The target is a glutaredoxin domain-containing protein from Pentapetalae, or possibly one domain of it.

Target sequence: MQKSVSCKSTWAAQPISSGSSSTSTSPTPQATTVEAAVSGNAVIVFGRSGCFMCHVARRLLLGHGVNPTVFEVGEKDEASVIEELTRIAAVDGTGVGLSVQFPVFFFGGKMFGGLEKVMGAHISGDLVPILREAGALWL

Starting minibinder sequence: EEEEEEEEEEEEEDEEEALREAREELKKLLKMLRKASEKNGVSEKRYRRVKEDLIDIIRGALREFRRELRRKKEEEEED

Predicted structure:
């Protein structure tokens, strides 16, 4: 007799939320949306709304066979999004001493860096293996 | 008889500012590529090939960016 698995909610929504059950005005909807976007996408780029470099970033990744999610950040939300991305990077341990500058690239739920890091990986030929490890390219 | 030219210049200034900012970011991007090439010891032949591919990407991105600027302007004036 097999037991059916009864998972009502997504994995990303459960683990930490149970610890905070206090006020209704605690986290902003933006902060929750940022965490969900990072964990729910193999490749995501955070960029300023209307920014030319977001177009460049998207097309660069499309040239590698990856269609990234692009999270556009409005002017009024920039400070809160940067703060949340910094917090996420600090938890990963990969963003030690890192300042967030748009556009910012996340691969496999972990902060990779900005355009400087991507250009370095691109010119050295390392970008494809990185994208595969993130689950964006089939193996 | 000449009123049309003044209004067109004002609209061109707004578009020109957005394109000027895009050109500054493009210069930074190309500089980043050159520095990364030197840091990784990449041959001049590989650098030129990667730069050509990047320029093609930039050309497409610029075309999309200009269309987006026009579309947003039309939406503001439609209503």
């Amino acid at each position: 007799m097999q037991k059916s698995v009864s998972c009502k909610s997504t994995w990303a929504a459960q683990p930490i939320s149970s610890g905070s059950s206090s006020t209704s005005t605690s986290p902003t909807p933006q902060a929750t949306t940022v965490e969900a976007a990072v964990s729910g996408n193999a490749v995501i780029v955070f960029g300023r709304s209307g920014c030319f470099m977001c177009h460049v970033a998207r097309r660069l990744l499309l040239g590698h066979g990856v269609n990234p999610t692009v999270f556009e950040v409005g002017e009024k939300d920039e400070a809160s999004v940067i703060e949340e991305l910094t917090r996420i990077a600090a938890v990963d341990g990969t963003g030690v001493g890192l300042s967030v500058q748009f556009p910012v690239f996340f691969f496999g739920g972990k902060m990779f860096g900005g355009l400087e890091k991507v250009m370095g990986a691109h010119i050295s030929g390392d970008l494809v293996p990185i994208l595969r490890e993130a689950g964006a390219l089939w193996l | 008889e000449e009123e049309e030219e003044e209004e067109e210049e004002e609209e061109e200034e707004d578009e020109e500012e957005a394109l000027r900012e895009a050109r500054e970011e493009l210069k930074k991007l190309l500089k980043m590529l050159r520095k990364a090439s030197e840091k990784n010891g990449v041959s001049e032949k590989r650098y030129r090939r990667v730069k050509e591919d990047l320029i093609d990407i930039i050309r497409g991105a610029l075309r999309e960016f200009r269309r987006e600027l026009r579309r947003k302007k039309e939406e503001e004036e439609e209503d």

None of these binders has been made or tested, so every structure and outcome here is a computed prediction.

## Trial 1

We begin in the binder's second helix with I58->L and L62->E, and the calculation sees about no difference. L58 settles against target V56, which the isoleucine only grazes, while glutamate at 62 gives up most of the packing on target F52. A gain may be offsetting a loss. We keep the starting design.

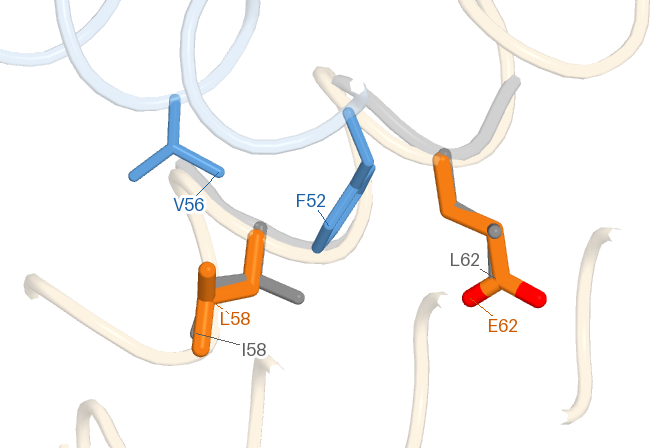
I58->L and L62->E beside target F52 and V56, with old side chains in gray, new ones in orange and target residues in blue. Throughout, dashed lines are the polar contacts of just the one model drawn; the description keeps to bonds found in a majority of the models.

## Trial 2

Next come L33->V in the first helix and L54->F and I57->M in the second. This design underperforms in silico. V33 and F54 both rest on target M119, F54 also reaches target V56, and M57 stays against target R59 and L60. Elsewhere, though, binder M32 leaves target L115 and binder V42 leaves target I123. Perhaps the new packing shifts how the helices sit. The starting design stays.

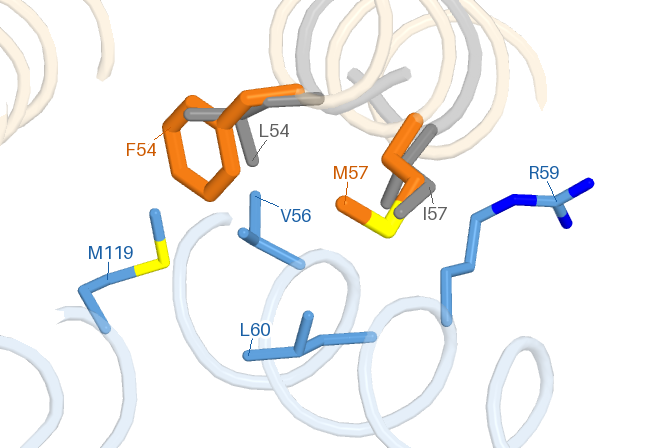
I57->M and L54->F with target V56, R59, L60 and M119.

## Trial 3

Combining A36->L in the first helix with E64->D and K73->M in the second is predicted to stabilize the complex. Where alanine hardly reaches the target, leucine lies against its E116, M119 and G120. The shorter D64 keeps a salt bridge to target R59, drops the one to R58 and packs against H55. Position 73 has no lasting contact either way.

Binder M32 and L54 also gain target M119, and the backbone of binder G60 hydrogen-bonds to target R59. Filling space at 36 is a plausible explanation, though no replacement is isolated. All three carry forward.

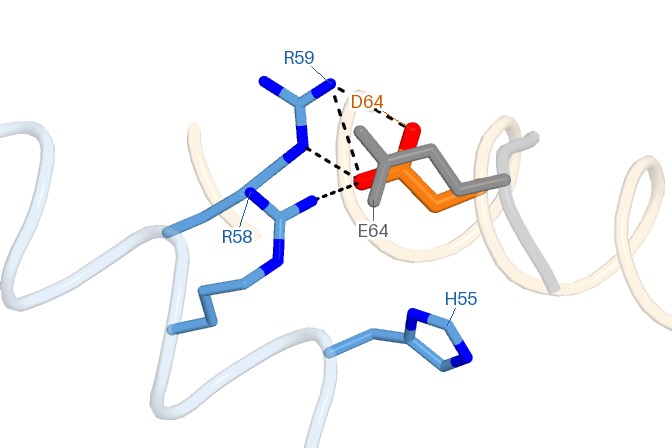
E64->D with target H55, R58 and R59.

## Trial 4

With V42->W in the loop, plus V50->L and I57->V in the second helix, the binder is predicted to bind more weakly than the best design so far. W42 and L50 still meet target I123, but binder N40 loses its hydrogen bond to target S124, and binder R46 loses those to the backbone of target H122 and I123. Extra bulk may crowd this corner. Meanwhile, V57 keeps target R59 but lets go of V56 and L60. We keep none of these.

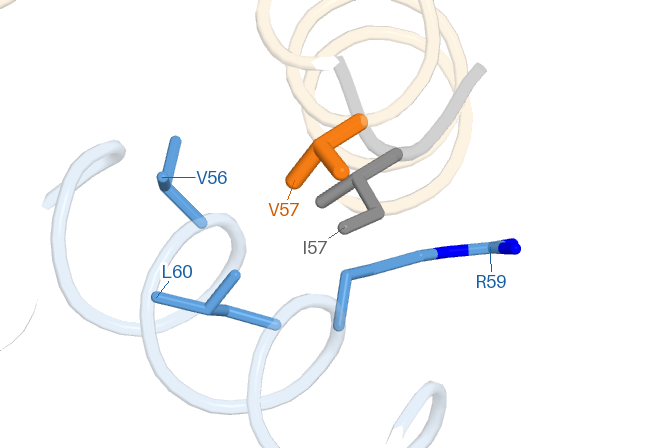
I57->V with target V56, R59 and L60.

## Trial 5

Now take L33->K in the first helix with Y47->L and D64->Q in the second. The calculation strongly disfavors them. No reliable bound arrangement emerges, so we can reason only from the old contacts. Lysine brings a charge to a position near the hydrophobic target residues M119 and I123, and glutamine removes the charge that pairs with target R59. Either could hurt, while Y47 has only a marginal contact with target I123 to lose. All three are dropped.

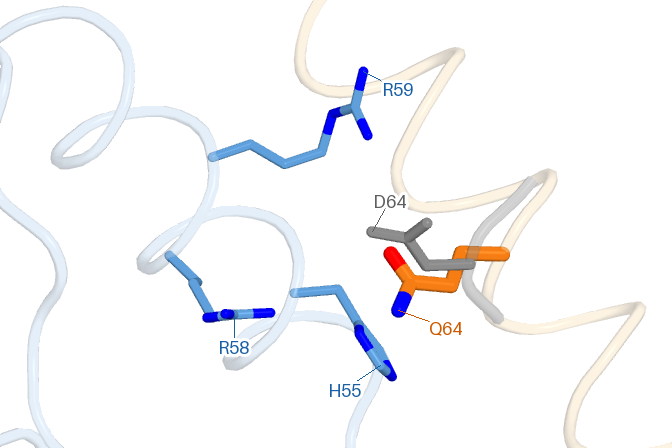
D64->Q with target H55, R58 and R59.

## Trial 6

At two of the same positions, L33->M and D64->L are predicted to destabilize the complex greatly. M33 rests on target I123, but L64 only brushes target H55 and cannot form a salt bridge. Binder G60 also loses its hydrogen bond to target R59. This suggests that the target's arginines prefer an acidic partner, although both trials that remove the acid also change position 33. Neither replacement stays.

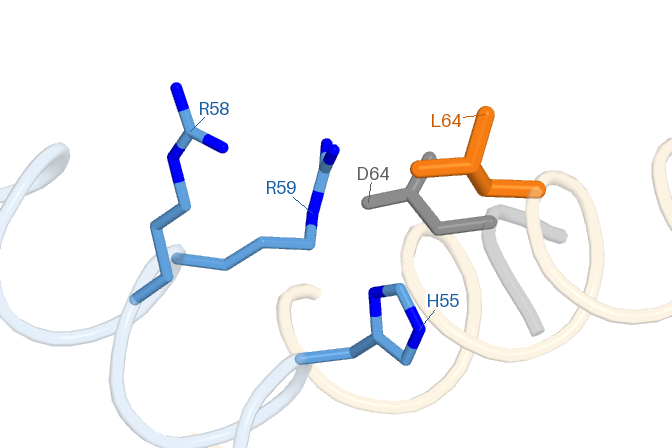
D64->L with target H55, R58 and R59.

## Trial 7

Here each helix receives a phenylalanine, through M32->F and L62->F, and the result underperforms in silico. F32 keeps methionine's contact with target E116 but loses M119, possibly because a rigid ring follows that surface less well than a flexible chain. F62 meets target F52, as leucine already does, and adds no new partner. The best design so far is unchanged.

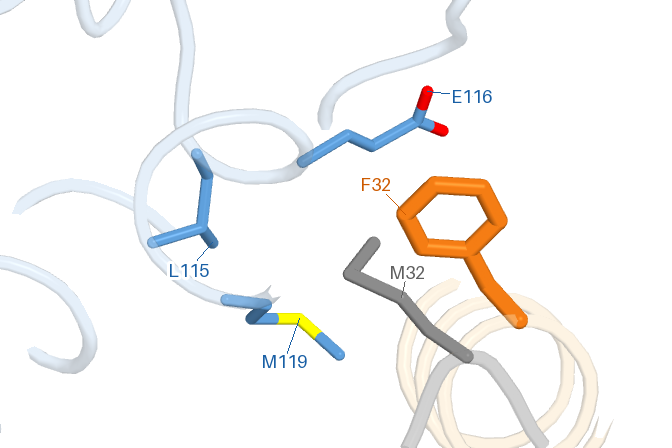
M32->F with target L115, E116 and M119.

## Trial 8

The replacements are E25->H in the first helix, V42->T in the loop and A61->R in the second helix. This binder is predicted to bind much more weakly. H25 adds target F52 to its contact with M53, and T42 keeps target I123. Alanine 61 nestles among target F52, H55 and V56, whereas arginine loses V56.

Despite some new packing elsewhere, binder A22 and L62 come off target F52, and binder G60 loses its hydrogen bond. A long, charged side chain probably fits poorly in the space a methyl group occupies. We discard the set.

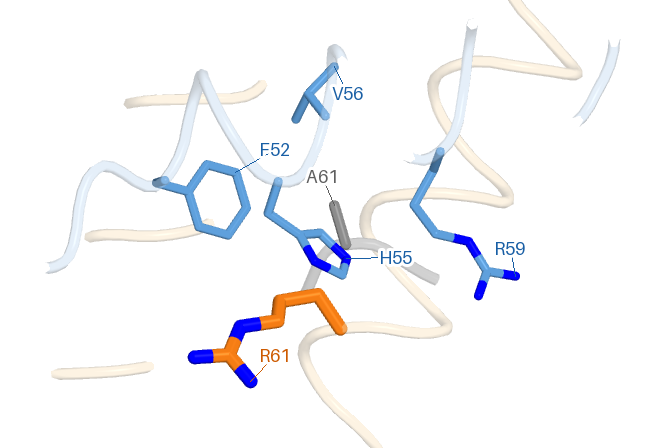
A61->R with target F52, H55, V56 and R59.

## Trial 9

Two first-helix replacements, E25->M and L33->V, are together disfavored by the calculation. M25 adds target F52 while keeping M53, and V33 packs against target M119 and I123, which leucine only skims in the best design so far. Binder L36 and I58 gain contacts too. The contacts do not explain this result, and the pair is set aside.

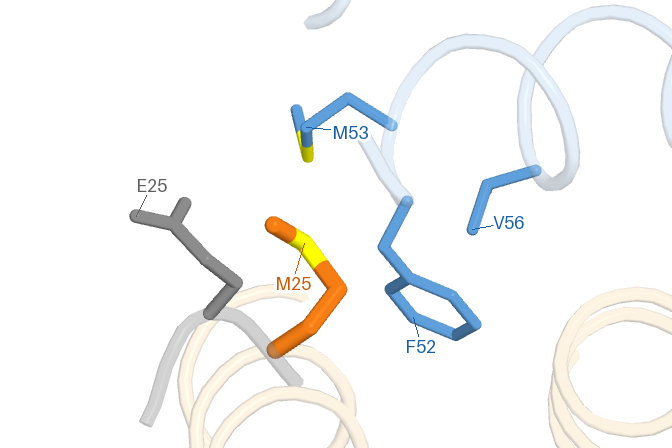
E25->M with target F52, M53 and V56.

## Trial 10

In the second helix, F65->G with K72->H is predicted to destabilize the complex. The phenylalanine ring lies against target F52 and H55, and glycine leaves just a faint touch on H55. Glycine also tends to loosen helices. H72 loses only lysine's glancing contact with target S49 and G50, so the missing ring is the likelier cause. We retain F65 and K72.

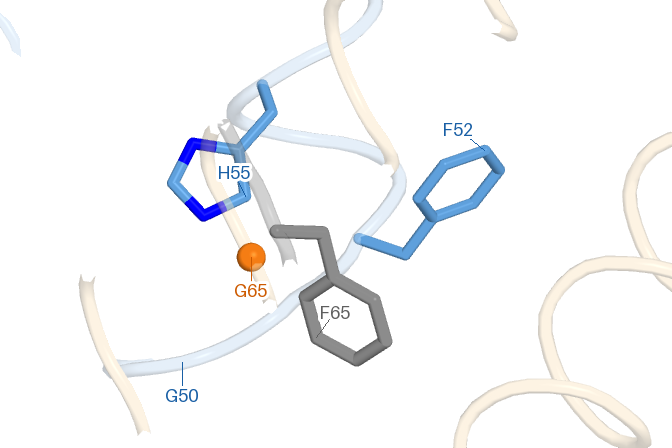
F65->G with target G50, F52 and H55.

## Trial 11

We replace a glutamate in each helix, E25->K and E68->V, and the design underperforms in silico. K25 lies along target F52 as well as M53, but valine cannot make the hydrogen bond that E68 forms with target H55. Binder L54 and L62 also lose their packing on target M119 and F52, respectively, though L33 gains M119. Either the polar or the hydrophobic losses could be responsible. Both glutamates stay.

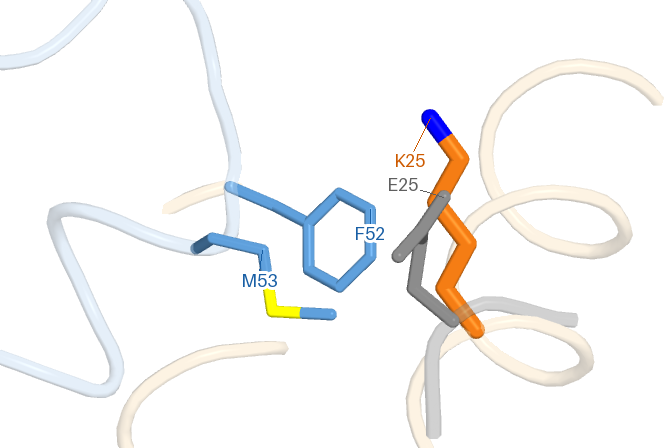
E25->K with target F52 and M53.

## Trial 12

This trial makes M32->E and L36->R in the first helix and Y47->R in the second. The binder is predicted to bind more weakly. R36 forms a salt bridge with target E116, but E32 puts a negative charge beside that same residue, and neither retains the packing on target M119. R47 finds no steady partner. One new ion pair apparently fails to repay the repulsion and lost hydrophobic contact, and nothing carries forward.

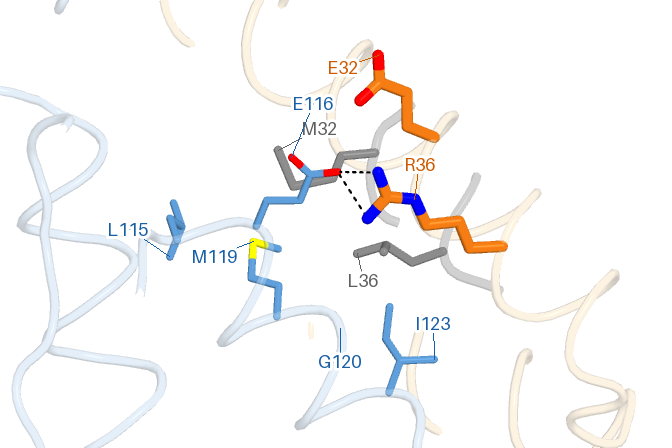
L36->R and M32->E with target L115, E116, M119, G120 and I123.

## Trial 13

With A22->W in the first helix and R46->P and Y47->M in the second, the design underperforms in silico by a wide margin. W22 still meets target F52, and M47 gains packing on target I123. Proline, however, loses arginine's hydrogen bonds to the backbone of target H122 and I123, while binder N40 and V42 release target S124 and I123. Proline may distort the helix near the loop, or tryptophan may be too large at 22. We drop all three.

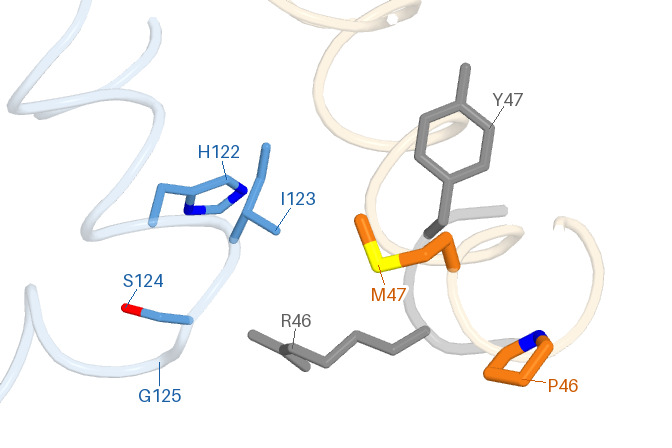
R46->P and Y47->M with target H122, I123, S124 and G125.

## Trial 14

Pairing L26->F in the first helix with I57->T in the second is favored by the calculation. Position 26 goes from grazing target M53 to having no steady contact. T57 gives up target V56 but holds R59 and L60, where the earlier valine holds only R59.

Along the first helix, binder E25, L29 and L33 gain target F52, V56 and M119, respectively, while binder L54 loses M119. The benefit may therefore be indirect, through a better seating of the first helix. Both replacements join the best design so far.

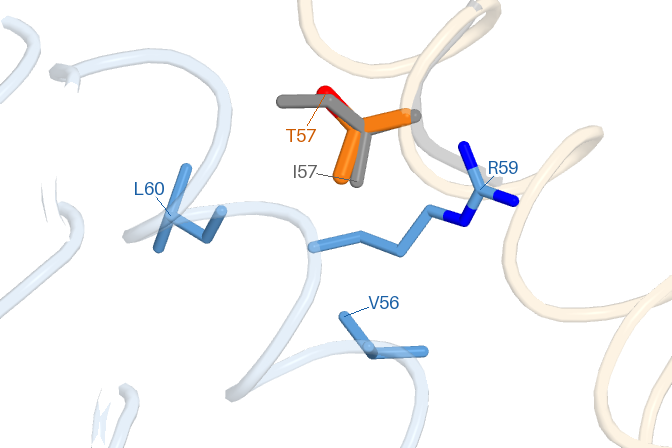
I57->T with target V56, R59 and L60.

## Trial 15

Three first-helix replacements, A22->L, L33->I and N40->R, are predicted to destabilize the complex severely. L22 stays on target F52, and I33 keeps target M119 but loses I123. R40 preserves the hydrogen bond to target S124 and adds both packing and a backbone hydrogen bond at target G120. These contacts hardly account for so large an effect, though enlarging A22 again accompanies a steep decline. None is kept.

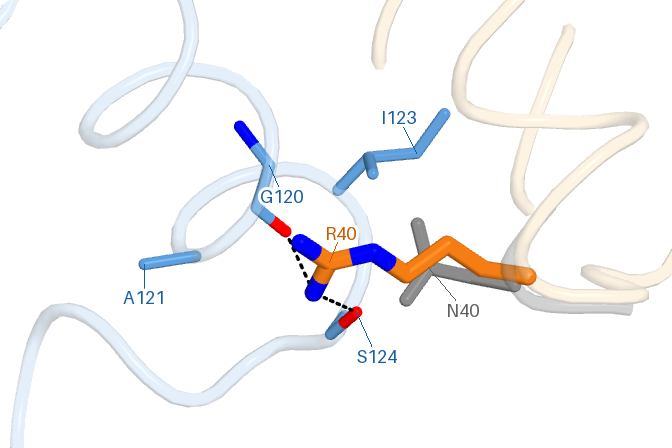
N40->R with target G120, A121, I123 and S124.

## Trial 16

In the second helix we try R46->V, F65->Y and K72->S. The design performs about as well in silico as the best design so far, which stays in place. Y65 keeps target F52 and H55 while losing C51, and S72 has no lasting contact. V46 forfeits the hydrogen bonds to the backbone of target H122 and I123. Those bonds seem dispensable here, so their loss alone probably does not explain the earlier result with proline.

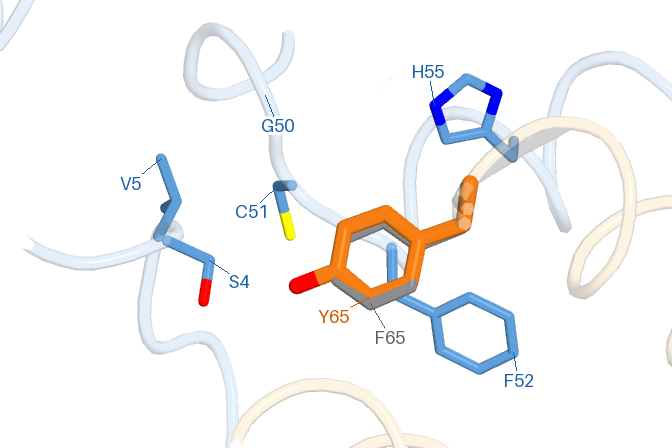
F65->Y with target G50, C51, F52 and H55, with the old binder laid onto the new pose.

## Trial 17

Now come E15->I and A18->E in the first helix and G60->A in the second. This binder is predicted to bind more tightly. Neither 15 nor 18 has a steady target contact before or after. A60 packs against target R59 in place of glycine's backbone hydrogen bond, and binder R63 no longer sits close to that like-charged arginine. Reduced repulsion and alanine's preference for helices could both help, but we cannot apportion the credit. All three carry forward.

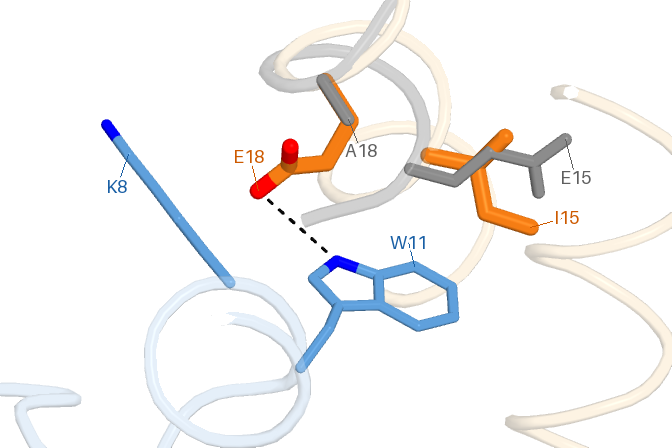
A18->E and E15->I with target K8 and W11, with the old binder laid onto the new pose.

## Trial 18

Making E25->M and K28->R in the first helix, with D79->Q at the chain's end, leaves predicted binding about the same. M25 keeps target F52 and M53, and both it and R28 now reach target W11, while position 79 stays out of contact. Touching more of the target brings no evident advantage here, so the best design so far stands.

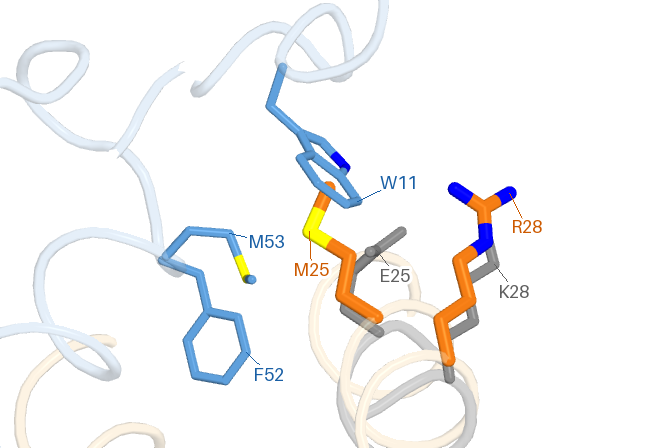
E25->M and K28->R with target W11, F52 and M53.

## Trial 19

D14->M in the first helix, together with L62->E in the second, is disfavored by the calculation. Methionine loses the salt bridge to target K3, and glutamate again surrenders most of the contact with target F52. Binder A61 gains F52, but binder E25, L29 and N40 each lose an interaction. Since L62->E is tolerated alongside I58->L in the first trial, the cost may come from position 14 or from the different surroundings of 62. Neither replacement is kept.

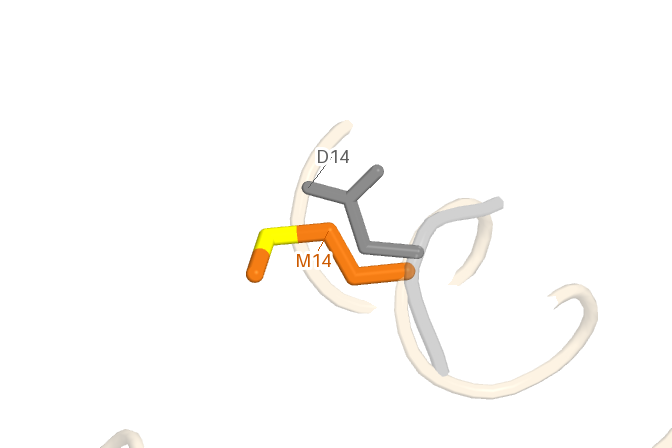
D14->M, with the old binder laid onto the new pose and no target residue near enough to draw.

## The resulting design

The overall best is the design from trial 17, which far outperforms the start in silico. It carries E15->I, A18->E, L26->F, A36->L, I57->T, G60->A, E64->D and K73->M.

Final sequence: EEEEEEEEEEEEEDIEEELREAREEFKKLLKMLRKLSEKNGVSEKRYRRVKEDLIDTIRAALRDFRRELRRKMEEEEED

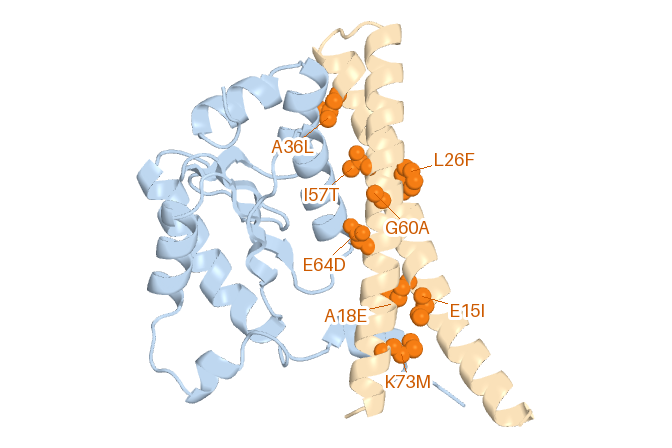
The whole final complex, with the target in pale blue, the binder in pale orange and side chains that differ from the start as orange spheres.

So what does this target want? The final interface is confidently predicted, but replacements always come in groups, so the preferences at single positions are inferences.

Around target F52, M53, H55 and V56, the predictions favor close packing: alanines at binder 22 and 61, leucines at 29 and 62, and an aromatic ring at 65. Binder E25 packs here too, and E68 offers target H55 a hydrogen bond.

Around target M119, G120 and I123, they favor nonaromatic hydrophobic side chains, as in binder M32, L33, L36, V42 and V50. Every trial replacing L33 underperforms in silico. Binder N40 and R46 add hydrogen bonds at this edge, although those from R46 appear optional.

Facing target R58 and R59, they favor an acid at binder 64, with compact T57 and A60 packed against R59. Another acid, binder D14, pairs with target K3 and may be worth keeping.

The predictions argue against bulk at binder 22 or 61, charges at 32, 33 or 36, proline at 46, glycine at 65, and removing the negative charge at 64.